Client: The target is a DUF3221 domain-containing protein from Bacillaceae.

Target sequence: MKRIITFSTIFCFSLILSSCNKEPLITEEYSIMQVYIEGQIVLETENKENIGEVIKKINTESRETTHEMSLPDPIGKIVFKNNKQNLTAYLYGSGNVTVDVYIVDTGFEF

Starting minibinder: DLEELGPRDRREFRAFLRREFERHRGRFTRRELRFLLLQVKFFLRRRGASPEAIARIRAEVAEAVESQ

A model of the two together, with the target as the first chain:
């Protein structure tokens, strides 16, 4: 492989990596997931594969900070549990989910 | 504008906007408007609207709010 082609490939790959600056919002593993809508539990699971897919979607879908916004009361929440901690992600209409200072366009329909 | 969306999606979008305008009584703070415009972007993008259509509709929504 010629030096120019190799350098261009590395450079393009570096540009792609620099453009992909999303850190995962949820880094722990969880064993239980509960979904609440208007105070009522509507889903509970211990299936690690299903929990992982939900977390993966939260980590990979489009997100924006909420710093310059005023959000209404959430319609529900997703509670992730393990033996060390609970993590709560709040649900808004249209499947929007907040974690920390971010809102994520997950499209979840519970 | 909304022609890019199917009839059901147009109805859902209009219903969403109506609920938000009613909840705020047609009056939004700047921070509340920013959240509304984000919800509009997410709603339309998930339903396949083009970036141009999204930008145009967001501007129309902002103008409607500011004209209150």
């Amino acid at each position: 492989m010629k030096r120019i082609i190799t350098f261009s490939t590395i450079f393009c790959f570096s540009l792609i990596l620099s453009s992909c600056n999303k850190e995962p919002l949820i880094t722990e593993e969880y064993s239980i997931m509960q979904v609440y809508i208007e105070g009522q539990i509507v889903l509970e699971t211990e299936n690690k594969e299903n929990i992982g897919e939900v977390i993966k979607k939260i980590n990979t879908e489009s997100r924006e900070t909420t710093h310059e916004m005023s959000l209404p009361d959430p319609i529900g929440k997703i509670v992730f549990k393990n033996n060390k901690q609970n993590l709560t992600a709040y649900l808004y209409g249209s499947g929007n989910v907040t974690v920390d200072v971010y809102i994520v366009d997950t499209g979840f329909e519970f | 504008d909304l022609e890019e969306l199917g009839p059901r999606d147009r109805r859902e979008f209009r219903a969403f906007l109506r609920r938000e305008f009613e909840r705020h009584r047609g009056r939004f703070t700047r921070r509340e408007l920013r959240f509304l415009l984000l919800q509009v972007k997410f709603f339309l993008r998930r339903r396949g609207a083009s970036p141009e259509a999204i930008a145009r509709i967001r501007a129309e929504v902002a103008e409607a709010v500011e004209s209150q």

Consultant: All structures and binding effects here are computed, not measured.

Client: The first candidate is R23G+R31H+L38R. Binder R23 rests on target P72, R31 hydrogen-bonds along the H67–S70 loop, and L38 lies against E64 and M69. Keep it or drop it?

Consultant: Drop it; predicted binding suffers badly. No reliable pose emerges. Arginine may be a poor neighbour for the target's nonpolar M69, but any of the edits could be responsible.

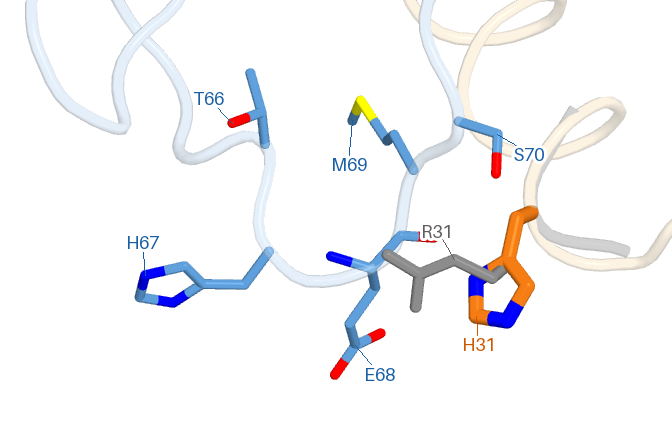
R31H laid onto the parent's pose near target H67–S70, with the old side chain gray, the new one orange and target residues blue. The close-ups each come from a single predicted structure, whose polar contacts are dashed; a bond that most other predictions lack is treated as absent in the text.

Client: In E32D+L38F+F42N, binder E32 grazes target S70, L38 meets E64 and M69, and F42 leans on D105. What is the consequence for binding?

Consultant: Reduced binding is predicted, with the placement uncertain. Asparagine gives up an aromatic surface at 42, while phenylalanine may crowd 38.

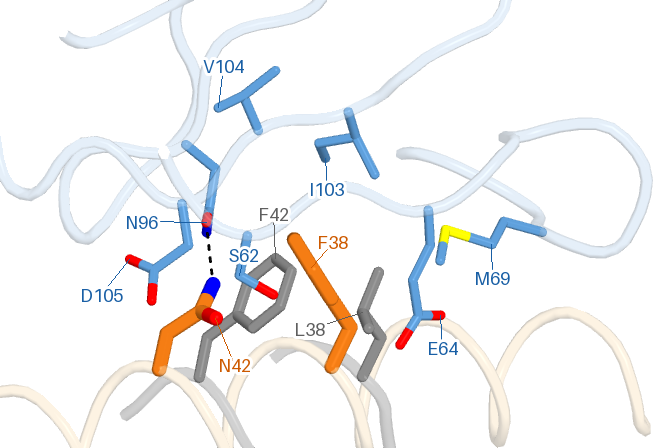
L38F and F42N beside target E64, M69, I103 and D105.

Client: R31N+F35Y+Q39N changes binder R31 on the target loop, F35 against target M69, L71, P72 and I103, and Q39 at the edge of N96. Would it hurt?

Consultant: Yes, it's predicted to hurt a lot. Without a trustworthy pose, I can't separate the shortened polar side chains from the added hydroxyl.

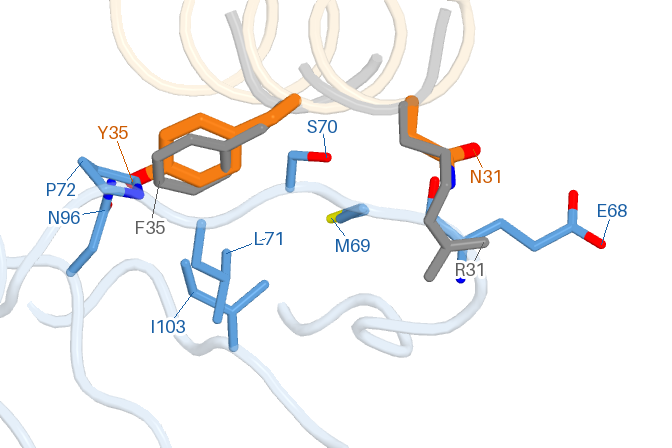
F35Y and R31N near target E68–P72 and I103.

Client: Would R31G+L38I+F42W tighten or loosen the grip? Binder R31 runs along target H67–S70, L38 touches E64 and M69, and F42 only D105.

Consultant: Tighten it, by prediction, so this becomes the parent sequence. W42 spreads across target S62, R63, E64, N96, I103, V104 and D105. I38 retains E64, and G31 keeps the backbone hydrogen bond to S70, which needs no side chain. Binder R34 trades its E68 salt bridge for bonds to the T65 and H67 backbone. The broad indole ring plausibly drives the gain, though it isn't tested alone.

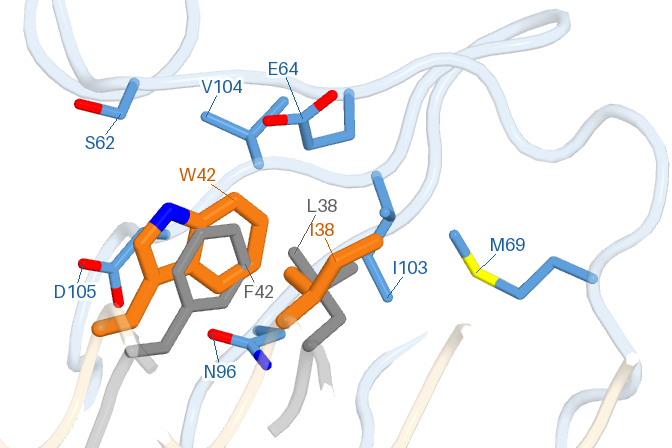
F42W and L38I among target S62, E64, M69, N96 and I103–D105.

Client: What would you anticipate from F35Y+Q39L+R46L? Binder F35 sits on the target's nonpolar patch, Q39 brushes S94 and N96, and R46 pairs with D105 and bonds to the D105 and T106 backbone.

Consultant: A steep predicted decline, with no dependable pose. Leucine can supply neither R46's charge nor its hydrogen bonds, which may matter.

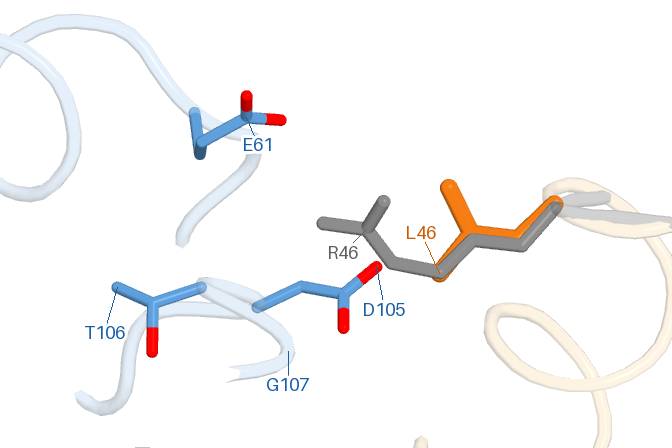
R46L laid onto the parent's pose near target E61 and D105–G107.

Client: Keep or drop R23E+E32S+K41L? Binder R23 now has no stable contact, E32 skims target S70, and K41 forms a salt bridge with E64.

Consultant: Drop it; modelled binding falls sharply. L41 loses touch with the target, while E23 and S32 only graze P72 and S70. Binder R34 picks up E64 but releases the H67 backbone, and Q39 bonds to N96. Those new links apparently don't make up for the losses.

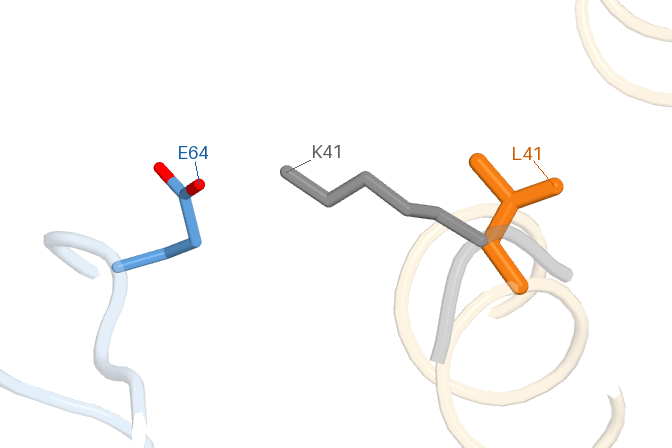
K41L beside target E64.

Client: Summarise the effect of R23Y+F35M+I38A. Binder R23 is free, F35 covers target M69, L71, P72 and I103, and I38 meets E64.

Consultant: Greatly reduced predicted binding, and no settled pose. A flexible methionine and a small alanine probably fill the contact surface less well.

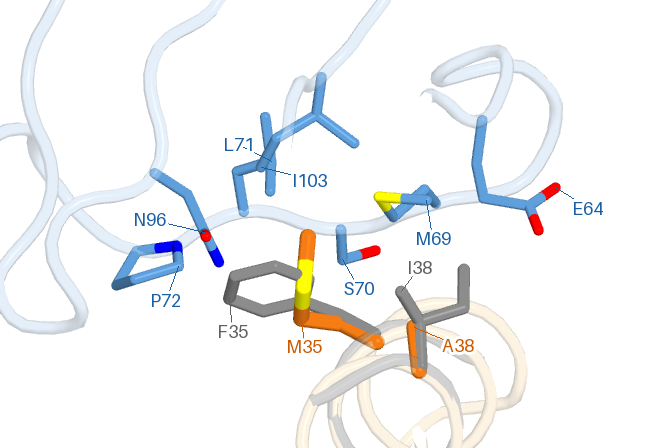
F35M and I38A laid onto the parent's pose near target E64, M69–P72 and I103.

Client: Would E32Q+F35Y+R46G hurt? Binder E32 is just within reach of target S70, F35 occupies the nonpolar patch, and R46 holds D105.

Consultant: Yes, it's expected to. Q32 still grazes S70, and Y35 preserves the ring's packing while adding a hydrogen bond to target S94. G46 makes no lasting contact. I suspect the missing salt bridge, or glycine destabilising the helix, more than the tyrosine.

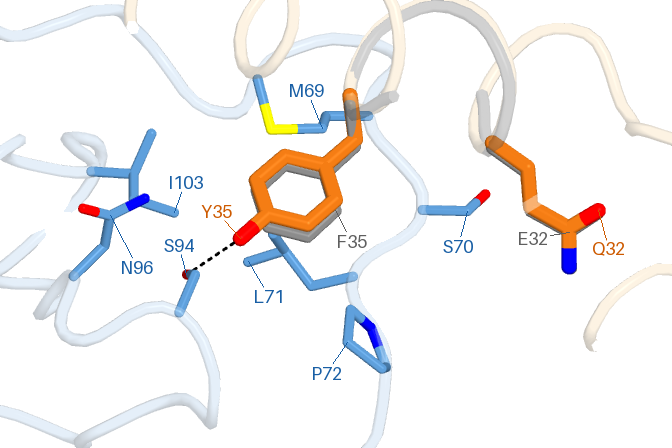
F35Y and E32Q near target M69–P72, S94 and I103.

Client: Does I38L+W42F+E60A tighten or loosen things? Binder I38 touches target E64, W42 spans S62–E64, N96 and I103–D105, and E60 is off the interface.

Consultant: Loosen them, the predictions say. L38 adds target M69 and I103, but F42 reaches only E64, N96 and D105. Binder R34 swaps its T65 and H67 backbone bonds for the E68 salt bridge. Since G31 stays, this suggests the earlier gain owes something to I38, W42 or both.

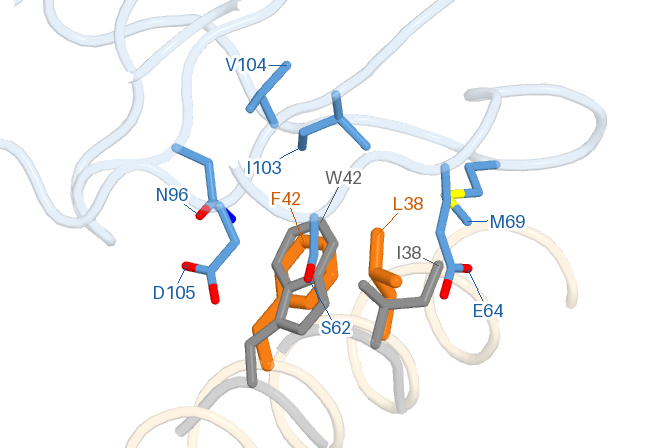
W42F and I38L among target S62, E64, M69, N96 and I103–D105.

Client: What do you expect of E32Q+F35S+R46Y? Again, binder E32 borders target S70, F35 lies on the nonpolar patch, and R46 binds D105.

Consultant: A large computed decline, with no credible pose. Serine is probably too small and polar for the patch, and tyrosine lacks the charge to pair with aspartate.

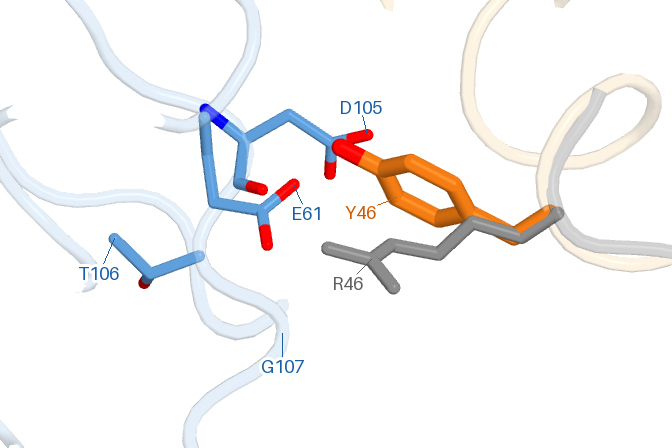
R46Y laid onto the parent's pose near target E61 and D105–G107.

Client: In T29S+E32D+F35E, binder T29 and E32 lightly touch target S70, and F35 presses on M69, L71, P72 and I103. Keep or drop?

Consultant: Drop it; predicted binding is far weaker and the pose unresolved. Burying a carboxylate against nonpolar side chains is costly, so F35E is the likeliest cause.

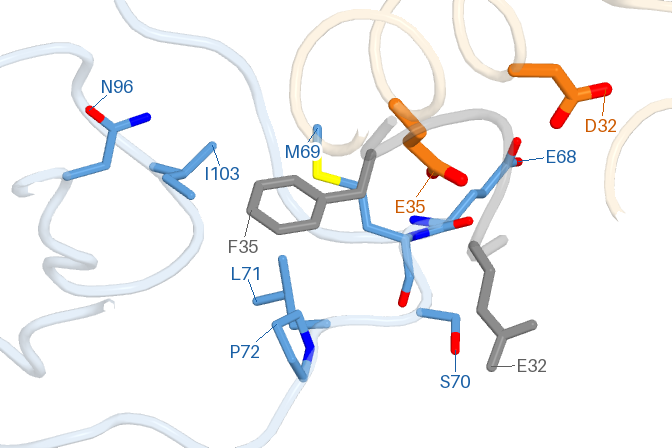
F35E and E32D near target E68–P72 and I103.

Client: How does T29I+R34L+R46V affect binding? Binder T29 skirts target S70, R34 bonds to T65 and H67 while lying on E68 and M69, and R46 grips D105.

Consultant: It is much reduced in the prediction, with no convincing pose. Nonpolar side chains can't replace the arginines' hydrogen bonds, so both ends of the binding helix may lose their hold.

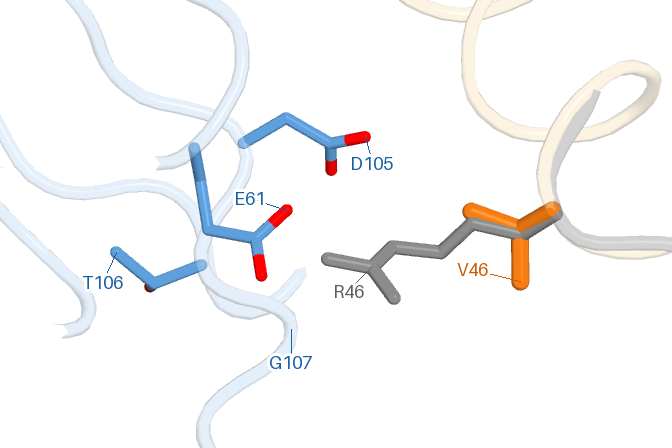
R46V laid onto the parent's pose near target E61 and D105–G107.

Client: Would L17V+E22R+R25N hurt? None of these binder residues steadily touches the target.

Consultant: No, it's predicted to help, and it becomes the parent sequence. The new residues make no steady contact either. Binder Q39 gains a hydrogen bond to target N96, R34 leaves E68, and R46 moves away from the like-charged K57. The contacts don't clearly explain the improvement.

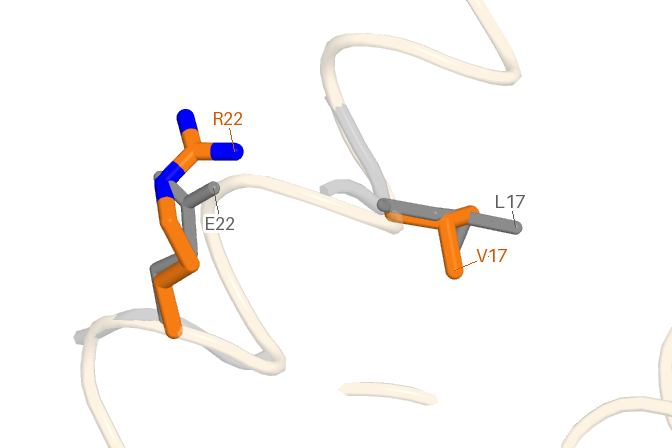
L17V and E22R, with no target residue close enough to draw.

Client: Would E32I+R45T+R46Q tighten or loosen the grip? Binder E32 flanks target S70, R45 bonds to S62, and both arginines now form salt bridges with D105.

Consultant: Loosen it considerably, as modelled, leaving no firm pose. Threonine and glutamine are polar but shorter and neutral, so D105 presumably loses its charged partners.

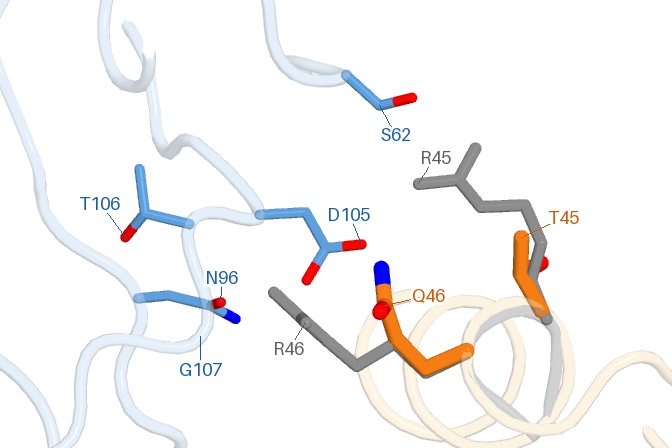
R46Q and R45T laid onto the parent's pose near target S62, N96 and D105–G107.

Client: What would you anticipate for F35L+W42Y+R46L? Binder F35 contacts target M69, P72 and I103, W42 stretches from S62 to D105, and R46 pairs with D105.

Consultant: A severe predicted decline, with the placement in doubt. Two packing residues shrink and a charge disappears, and each could contribute.

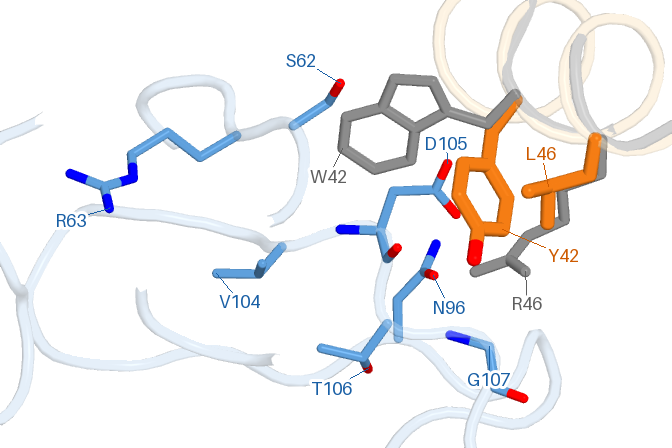
W42Y and R46L laid onto the parent's pose near target S62, R63, N96 and V104–G107.

Client: Keep or drop F35Y+I57V+E66L? Binder F35 rests on target M69, P72 and I103, while I57 and E66 have no steady contact.

Consultant: Keep it; predicted binding improves. Y35 holds those contacts, adds L71, and hydrogen-bonds to target S94 and N96. Binder Q39 gives up N96 and R34 regains E68, while V57 and L66 stay clear of the target. Tyrosine seems to suit a nonpolar patch with a polar rim, though it isn't isolated. Its earlier setbacks may reflect the accompanying edits at 31, 39 or 46.

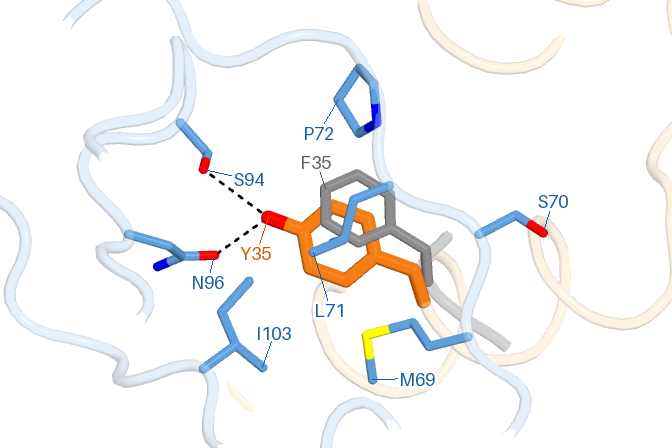
F35Y near target M69–P72, S94, N96 and I103.

Client: Which design is best overall?

Consultant: That one, carrying R31G+L38I+F42W, L17V+E22R+R25N and F35Y+I57V+E66L. Its modelled interface is confident, and it is predicted to bind far better than the start.

Final sequence: DLEELGPRDRREFRAFVRREFRRHNGRFTRGELRYLLIQVKWFLRRRGASPEAIARVRAEVAEAVLSQ

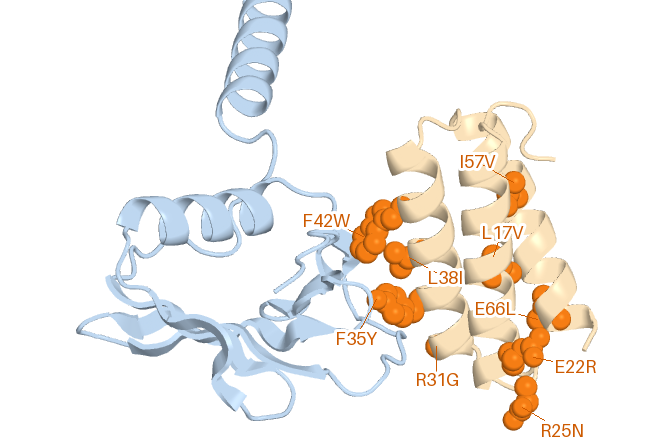
The whole final complex, with the target pale blue, the binder pale orange and side chains that differ from the start as orange spheres.

Client: What does this target want from a binder?

Consultant: The predictions favor an interface carried by the binder's second helix, with two aromatic residues: tyrosine at 35, covering target M69, L71, P72 and I103 and reaching S94 and N96, and tryptophan at 42, between S62–E64 and I103–D105. Isoleucine fits at 38, and glycine suffices at 31 for the backbone bond to target S70.

Around these, they favor long, positive side chains: binder R34 for target T65 and H67, K41 for E64, R45 for S62 and R46 for D105. They argue against a small or acidic residue at 35, a smaller ring at 42, and removing those positive charges, especially at 46, where every candidate with a replacement fares worse. Because the edits come in groups, each single-position preference remains an inference.